# Design review: a minibinder against a nuclease

The binder covers a largely hydrophobic patch of the target nuclease, where side chains from several strands lie beside a helix and charged residues sit around the rim. It is a 64-residue minibinder with two helices, a connecting loop and a C-terminal tail.

Target sequence: MASKESGVVDAIRRRIAKVWPESVTWKMHGSVYMEAGIPDLLVCIEGRLIFLEVKHQKPGESRAHALARTSVEQVRQIRRIRAAGGAACTVLDVDEAEWAVREALTGSTLASMYPIVGAGGDLSGEG

Starting design: MSEARRRRLLRELDRALERFLRRAEAAARRAGESTGPDNPLIHMLRQEYAAYAAREYEVLFGNQ

Predicted starting complex, target first:
Amino acid sequence: MASKESGVVDAIRRRIAKVWPESVTWKMHGSVYMEAGIPDLLVCIEGRLIFLEVKHQKPGESRAHALARTSVEQVRQIRRIRAAGGAACTVLDVDEAEWAVREALTGSTLASMYPIVGAGGDLSGEG
Amino acid sequence: MSEARRRRLLRELDRALERFLRRAEAAARRAGESTGPDNPLIHMLRQEYAAYAAREYEVLFGNQ
């Protein structure tokens, strides 16, 4: 479970490095950061900070159910990041992460296209 | 150069983090939240930048 998400994070980092060679990415490693709700991956491209929480979609699991595993703490930090003008969302795979980064580079905080879902989130987002 | 590219990326990151941290502190104050060490978003970013900068410094000077 954790190893499957770690594999997805590594694949996202490889894709980002391939598509944006001038990028820098950091993978969060400490359980203290994860318990506080800090997103798994920080990306910096052209001065834009993008925070990606990664969840592994289980076989047969709907996208909505996988995204709902975004914890209350993770929802809180994503909201704080967006309030500070950063981009943040939960992603389930490499393609979604690439799309999120492309959208974030337009200046979006990802609130419209990636509404917060999860234990503390509202699935009825406007975008 | 690789070292020149690394210095450029570090400066770009430093400016981006400084800008974001200022905004995060302002947003926390508006929300009535702490901006000190007990704010995990602000604390984490300072820690991650310090770790990144230390690694970059080691690459730049550790090969002398």

All structures and all shifts in binding described here are predictions, not measurements.

At the start, binder helix 1 runs from target Glu22, past target Leu49 and Phe51, to target Ala83. Helix 2 returns across target Ile81, Met28 and Trp26. Each mutant is built on, and compared with, the working design, meaning the best one so far. Residues belong to the binder unless marked as the target's.

## p.Ala16Glu

In terms of predicted binding, p.Ala16Glu is a large step backward from the starting design. Ala16, in helix 1, rests against target Gly47 and Leu49, and the mutant cannot be placed reliably on the target. This close, nonpolar spot probably has no room for a longer, charged side chain.

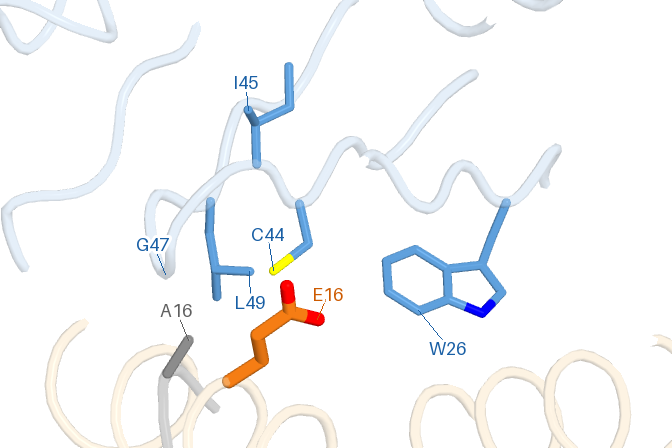
The p.Ala16Glu change, with the old side chain in gray, the new one in orange, and target residues including Trp26, Gly47 and Leu49 in blue. Only one of the repeated predictions is pictured each time, with dashes for its possible hydrogen bonds; the text goes by what most predictions agree on, which may be fewer bonds.

## p.Leu13Ser

With p.Leu13Ser, the complex is expected to form far less readily. Leu13 extends from helix 1 to target Trp26 and Cys44, but with serine no dependable binding mode emerges. A short hydroxyl side chain presumably leaves that hydrophobic surface uncovered, and Leu13 stays.

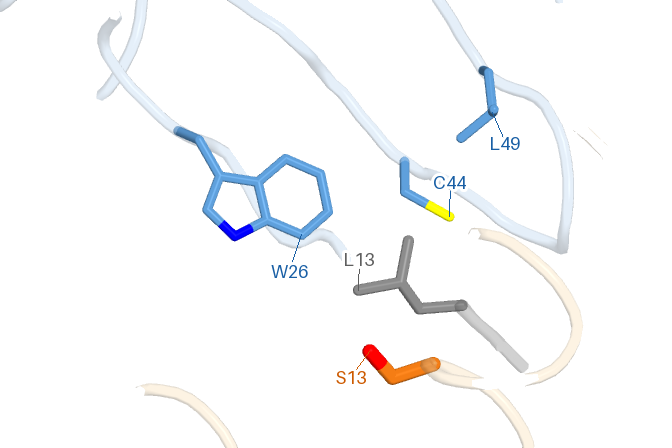
The p.Leu13Ser change beside target Trp26, Cys44 and Leu49.

## p.Leu41Gly

The p.Leu41Gly mutant should bind much less tightly than the working design, according to the prediction. Leu41, in helix 2, lies against target Arg80 and Ile81, and without it the binder's position is uncertain. Glycine removes the side chain and tends to loosen helices, either of which could explain the loss. The change is dropped.

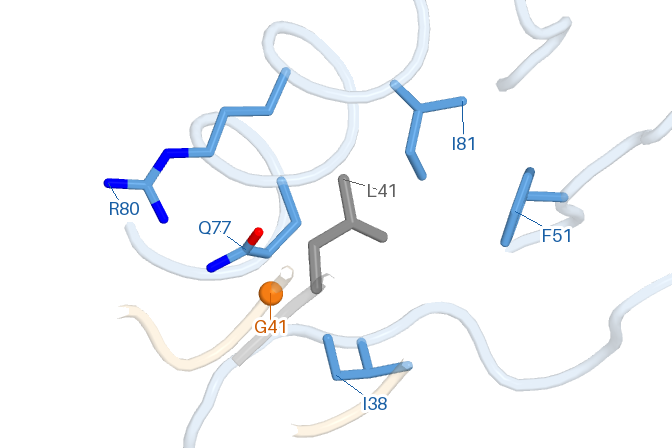
The p.Leu41Gly change among target Ile38, Phe51, Gln77, Arg80 and Ile81.

## p.Arg5Val/p.Leu9Glu

Modelled with the target, p.Arg5Val/p.Leu9Glu appears to be a far weaker binder and is set aside. In helix 1, Arg5 forms a salt bridge with target Glu22 and a hydrogen bond to the backbone of target Pro21, while Leu9 leans on the same glutamate. The mutant has no well-defined interface. Removing a positive charge and adding a negative one near an acid is plausibly unfavorable, though the two effects cannot be separated.

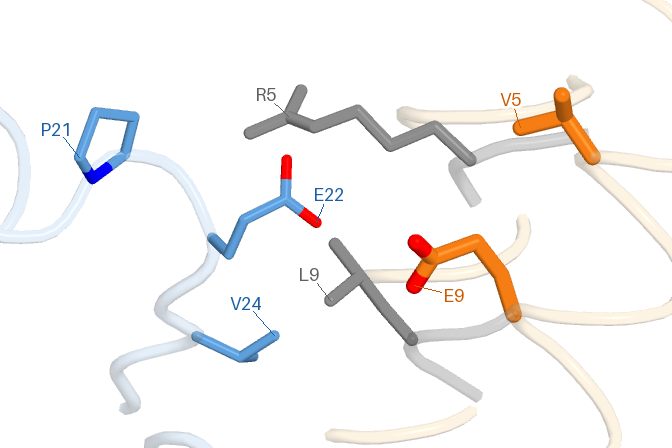
The p.Arg5Val/p.Leu9Glu changes near target Pro21, Glu22 and Val24.

## p.Leu17Met/p.Arg30Ile

After p.Leu17Met/p.Arg30Ile, the computed complex stays about as strong as before. Both positions are in helix 1. Met17 keeps the contact that leucine makes with target Leu49, suggesting that either hydrophobic side chain serves. Arg30 only grazes target Ala83, and Ile30 has no lasting partner. Neither change is carried forward.

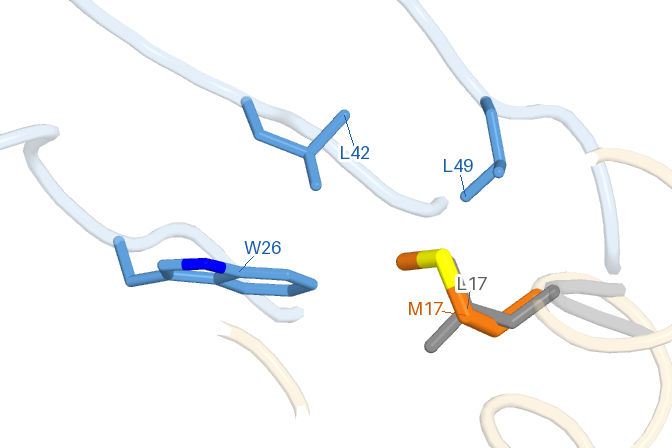
The p.Leu17Met change with target Trp26, Leu42 and Leu49.

## p.Leu9Lys/p.Ala24Arg

The complex with the binder bearing p.Leu9Lys/p.Ala24Arg is predicted to be much looser than with the working design. In helix 1, Leu9 meets target Glu22 and Ala24 just reaches target Ala84, whereas the mutant finds no convincing placement. Lysine might seem a natural partner for the glutamate, but lost leucine packing or crowding by arginine could outweigh any attraction. Both changes are discarded.

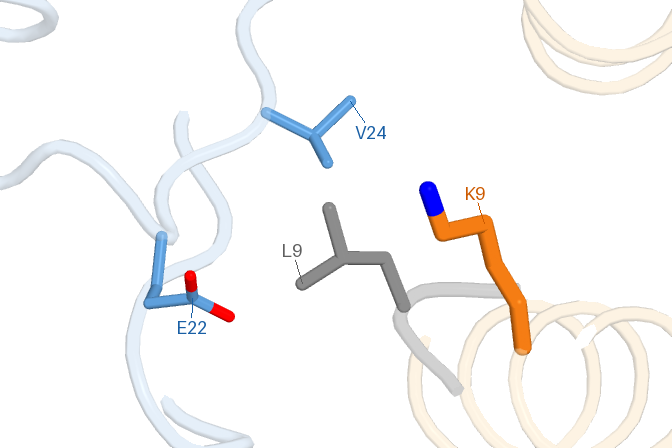
The p.Leu9Lys change next to target Glu22 and Val24.

## p.Arg19Met/p.Ala27Ile

For modelled binding, p.Arg19Met/p.Ala27Ile is a major setback and is not kept. Along helix 1, Arg19 donates a hydrogen bond to the backbone of target Gly47, and Ala27 sits against target Ala83. The mutant's contacts are unresolved. Methionine cannot make that bond and isoleucine may be too bulky, so either change could be responsible.

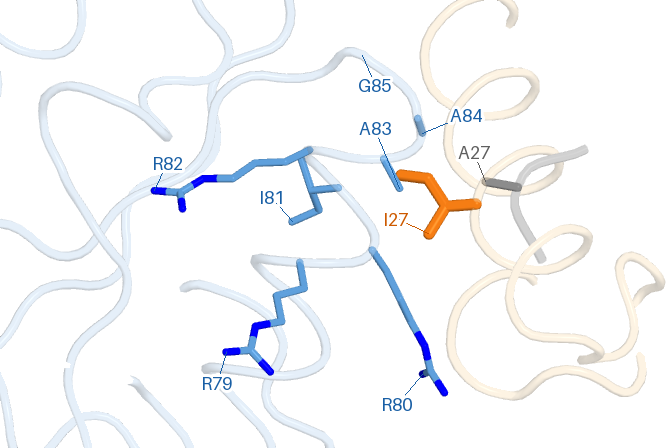
The p.Ala27Ile change alongside target residues Arg79 to Gly85.

## p.Glu33Ser

Upon p.Glu33Ser, the complex is predicted to form much less readily. Glu33, in the connecting loop, makes a salt bridge with target Arg80, and the serine mutant settles into no clear orientation. Serine lacks both charge and reach, which suggests that the ion pair helps secure this end of the binder. Glu33 is retained.

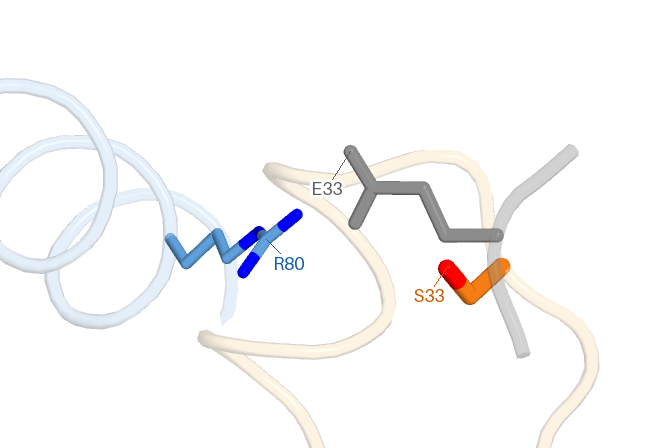
The p.Glu33Ser change opposite target Arg80.

## p.Leu9Val/p.Ala24Lys

The p.Leu9Val/p.Ala24Lys mutant is expected to bind far less tightly than the working design, which stays as it is. No reliable complex shows what replaces the contact of Leu9 with target Glu22, or the faint one of Ala24 with target Ala84. Valine is shorter than leucine and less suited to helices, and lysine may crowd the target, but neither effect is isolated.

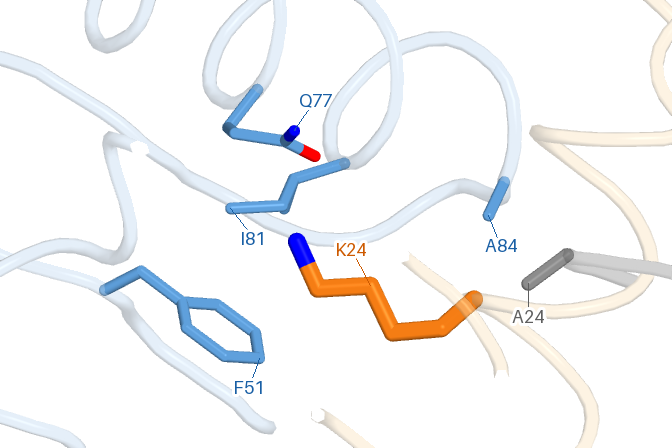
The p.Ala24Lys change with target Phe51, Gln77, Ile81 and Ala84.

## p.Leu9His

Modelled in complex, the p.Leu9His mutant seems a much weaker binder and is rejected. Replacing the leucine beside target Glu22 is enough by itself to leave the binding mode undefined. Leucine's nonpolar bulk and preference for helices probably matter here, a reading that also fits the paired mutants carrying glutamate, lysine or valine at this position.

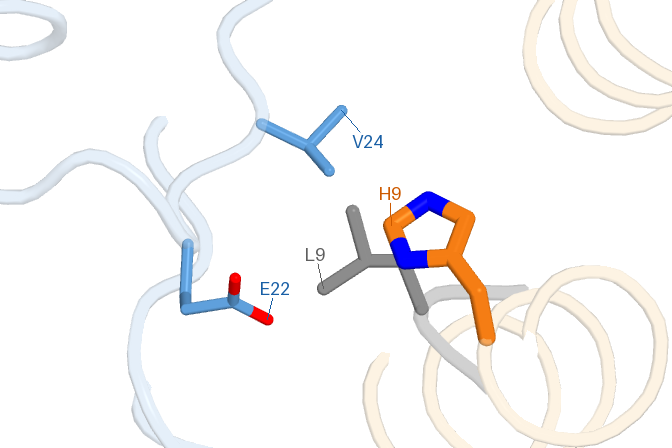
The p.Leu9His change beside target Glu22 and Val24.

## p.Ala16Pro

Owing to p.Ala16Pro, the predicted complex weakens sharply. Alanine fits against target Gly47 and Leu49, while the proline mutant yields no trustworthy arrangement. Proline lacks the backbone hydrogen needed in mid-helix. Taken with the glutamate result, this suggests a need for a residue both small and helix-compatible, and Ala16 remains.

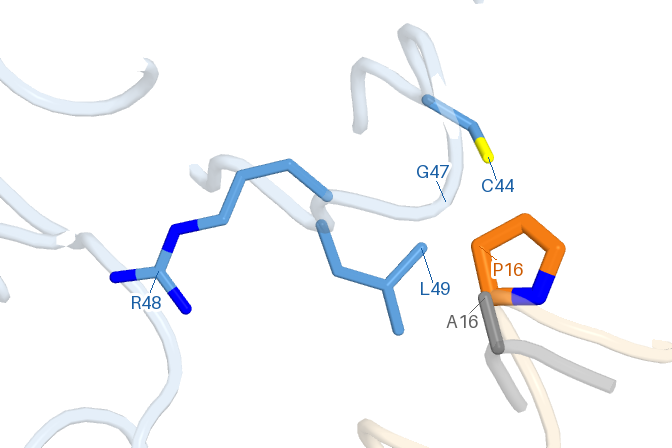
The p.Ala16Pro change near target Cys44, Gly47, Arg48 and Leu49.

## p.Tyr52Met

In terms of predicted binding, p.Tyr52Met improves on the working design and is carried forward. Tyr52, in helix 2, touches target Val24 and Trp26, yet Met52 holds no consistent contact. Elsewhere, Ala27 gains target Ala84 and Pro40 gains target Gln77, while Leu45 loses target Phe51. Removing the rigid ring may let the binder reseat, but the contacts do not clearly explain the gain.

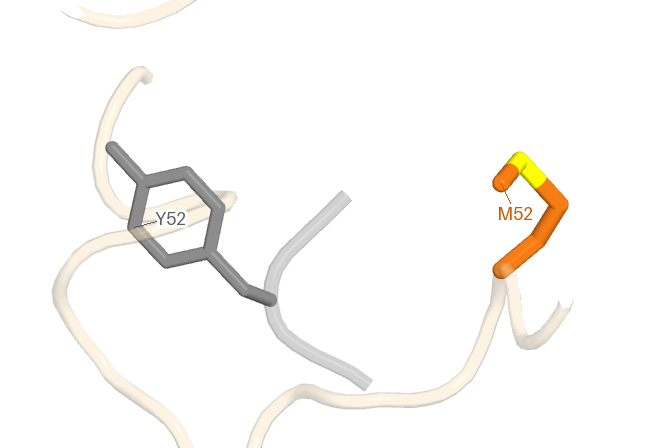
A close-up of the p.Tyr52Met change in the binder.

## p.Glu48Asp

With p.Glu48Asp, the complex is computed to form far less readily, so Glu48 stays. This helix 2 residue lies against target Tyr33 and hydrogen-bonds to it, whereas the mutant's placement is doubtful. Aspartate keeps the charge, so its shorter reach or lower helix propensity is the likelier cause.

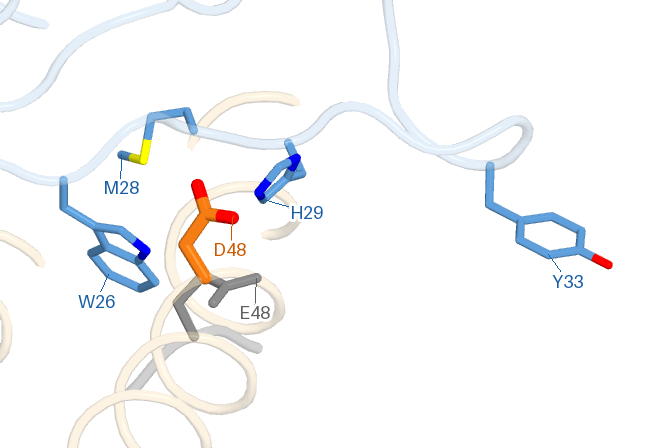
The p.Glu48Asp change with target Trp26, Met28, His29 and Tyr33.

## p.Glu56Val

The p.Glu56Val mutant is predicted to bind much less tightly than the working design and is dropped. Glu56, in the tail, has no persistent partner on the target, yet with valine the complex becomes ill-defined. The contacts do not account for this result.

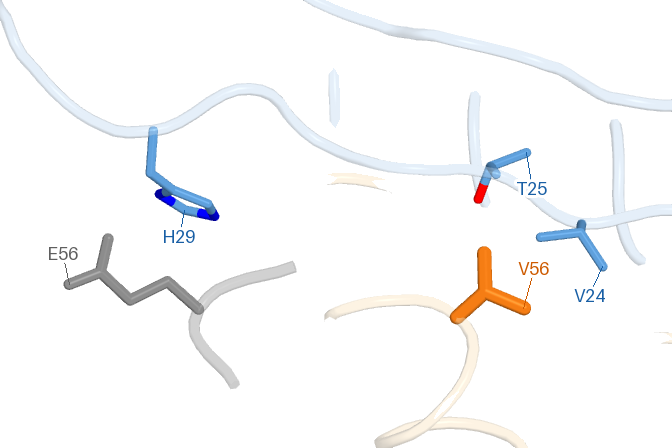
The p.Glu56Val change with target Val24, Thr25 and His29.

## p.Leu60Glu

Modelled with the target, the p.Leu60Glu mutant appears to be a stronger binder and becomes the working design. Leu60, in the tail, makes no sustained contact. Glu60 lies along target Arg13, forms a salt bridge with it, and makes a main-chain hydrogen bond with the backbone of target Thr25. The charge pair plausibly holds the tail against that strand. Phe61 also gains target Val24 and Leu41 gains target Ile38, although Glu12 now sits near the like charge of target Glu22.

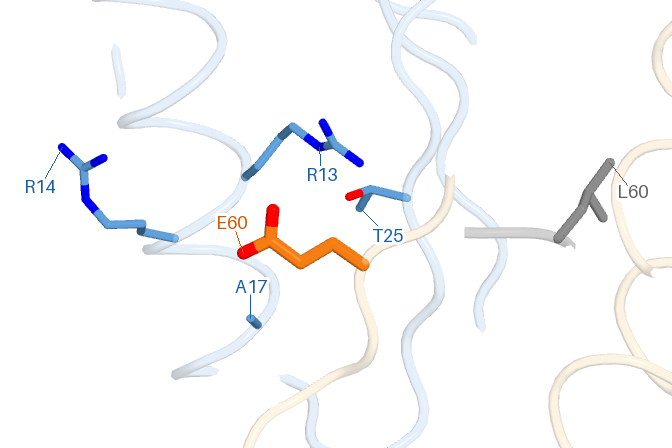
The p.Leu60Glu change among target Arg13, Arg14, Ala17 and Thr25.

## p.Glu48Lys

Following p.Glu48Lys, the predicted strength of the complex is essentially unchanged, and the mutant is not adopted. In the current working design Glu48 only brushes target Tyr33, while Lys48 rests on target Trp26. Glu58 picks up target His29, and the close approach of Glu12 to target Glu22 disappears. Given the aspartate result, length or helix preference may matter more than charge at position 48.

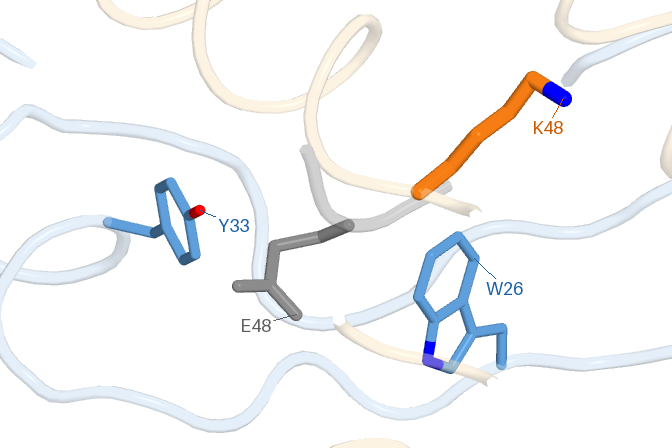
The p.Glu48Lys change beside target Trp26 and Tyr33.

## p.Glu12Arg

The modelled complex bearing p.Glu12Arg is likely no tighter or looser than that of the working design. In helix 1, Arg12 replaces the like-charge pairing with target Glu22 by a salt bridge and also touches target Glu46. The bridge may add little because Arg5 and Arg8 already pair with target Glu22. Glu12 stays.

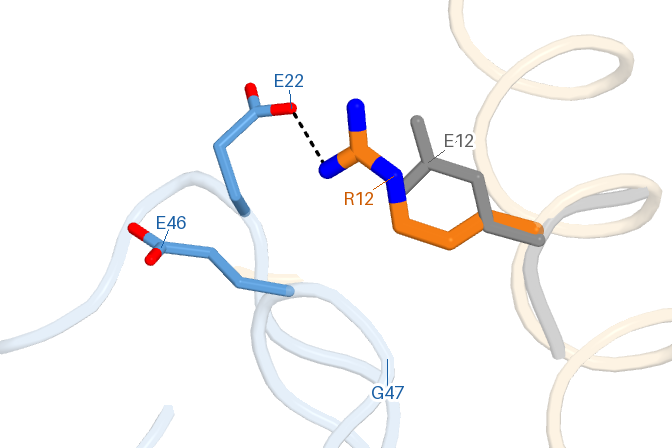
The p.Glu12Arg change near target Glu22, Glu46 and Gly47.

## p.Glu48Lys/p.Met52Leu

For computed binding, p.Glu48Lys/p.Met52Leu is an improvement over the working design, and both helix 2 changes are kept. Where Glu48 skims target Tyr33, Lys48 lies across target Trp26, Met28 and Tyr33. Leu52 reaches target Trp26, which Met52 does not. Ala51 also gains that tryptophan and Met44 gains target Phe51, while Leu41 loses target Ile38. Since lysine alone is neutral, leucine seems to make the difference, perhaps by improving nonpolar coverage of the ring, though it may need Lys48 to do so.

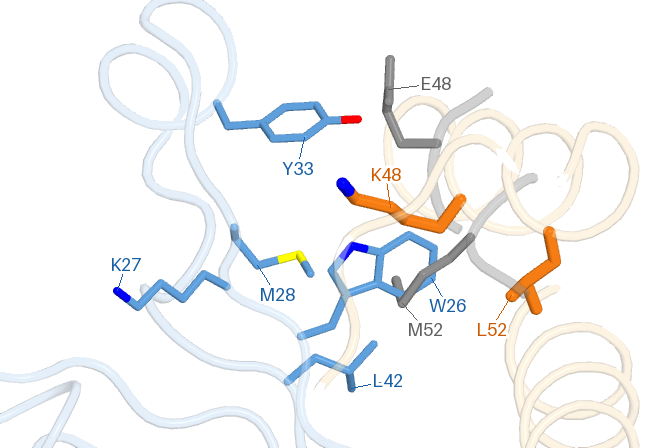
The p.Glu48Lys/p.Met52Leu changes with target Trp26, Lys27, Met28, Tyr33 and Leu42.

## The final design: p.Glu48Lys/p.Tyr52Leu/p.Leu60Glu

The best design overall is predicted to bind far better than the starting design, and its modelled interface is well defined.

Final sequence: MSEARRRRLLRELDRALERFLRRAEAAARRAGESTGPDNPLIHMLRQKYAALAAREYEVEFGNQ

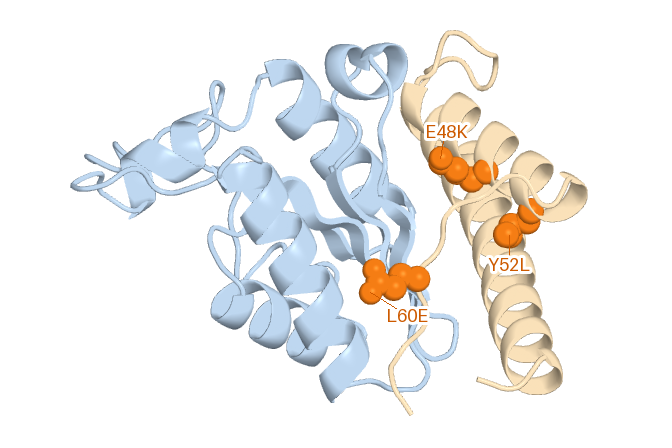
The whole final complex, with the target in pale blue, the binder in pale orange and the side chains that differ from the start as orange spheres.

## What this target wants from a binder

The predictions favor a hydrophobic center, with Leu13 on target Trp26 and Cys44, Leu41 on target Arg80 and Ile81, and a small Ala16 against target Gly47 and Leu49. Phe20 and Met44 cover the area around target Phe51, though neither is varied here. Target Trp26 appears best served by an aliphatic Leu52 together with the long side chain of Lys48.

At the rim, the models favor complementary charges: Glu33 for target Arg80, Glu60 for target Arg13, and probably Arg5 and Arg8 for target Glu22, with a leucine beside them at position 9. The tail adds backbone hydrogen bonds to target Thr25, Ser23 and Ala17.

The predictions argue against shrinking the interface leucines, putting glutamate or proline at position 16, shortening position 48 to aspartate, or replacing Glu56 with valine. Larger residues at positions 24 and 27 are also suspect, although they appear only in paired changes.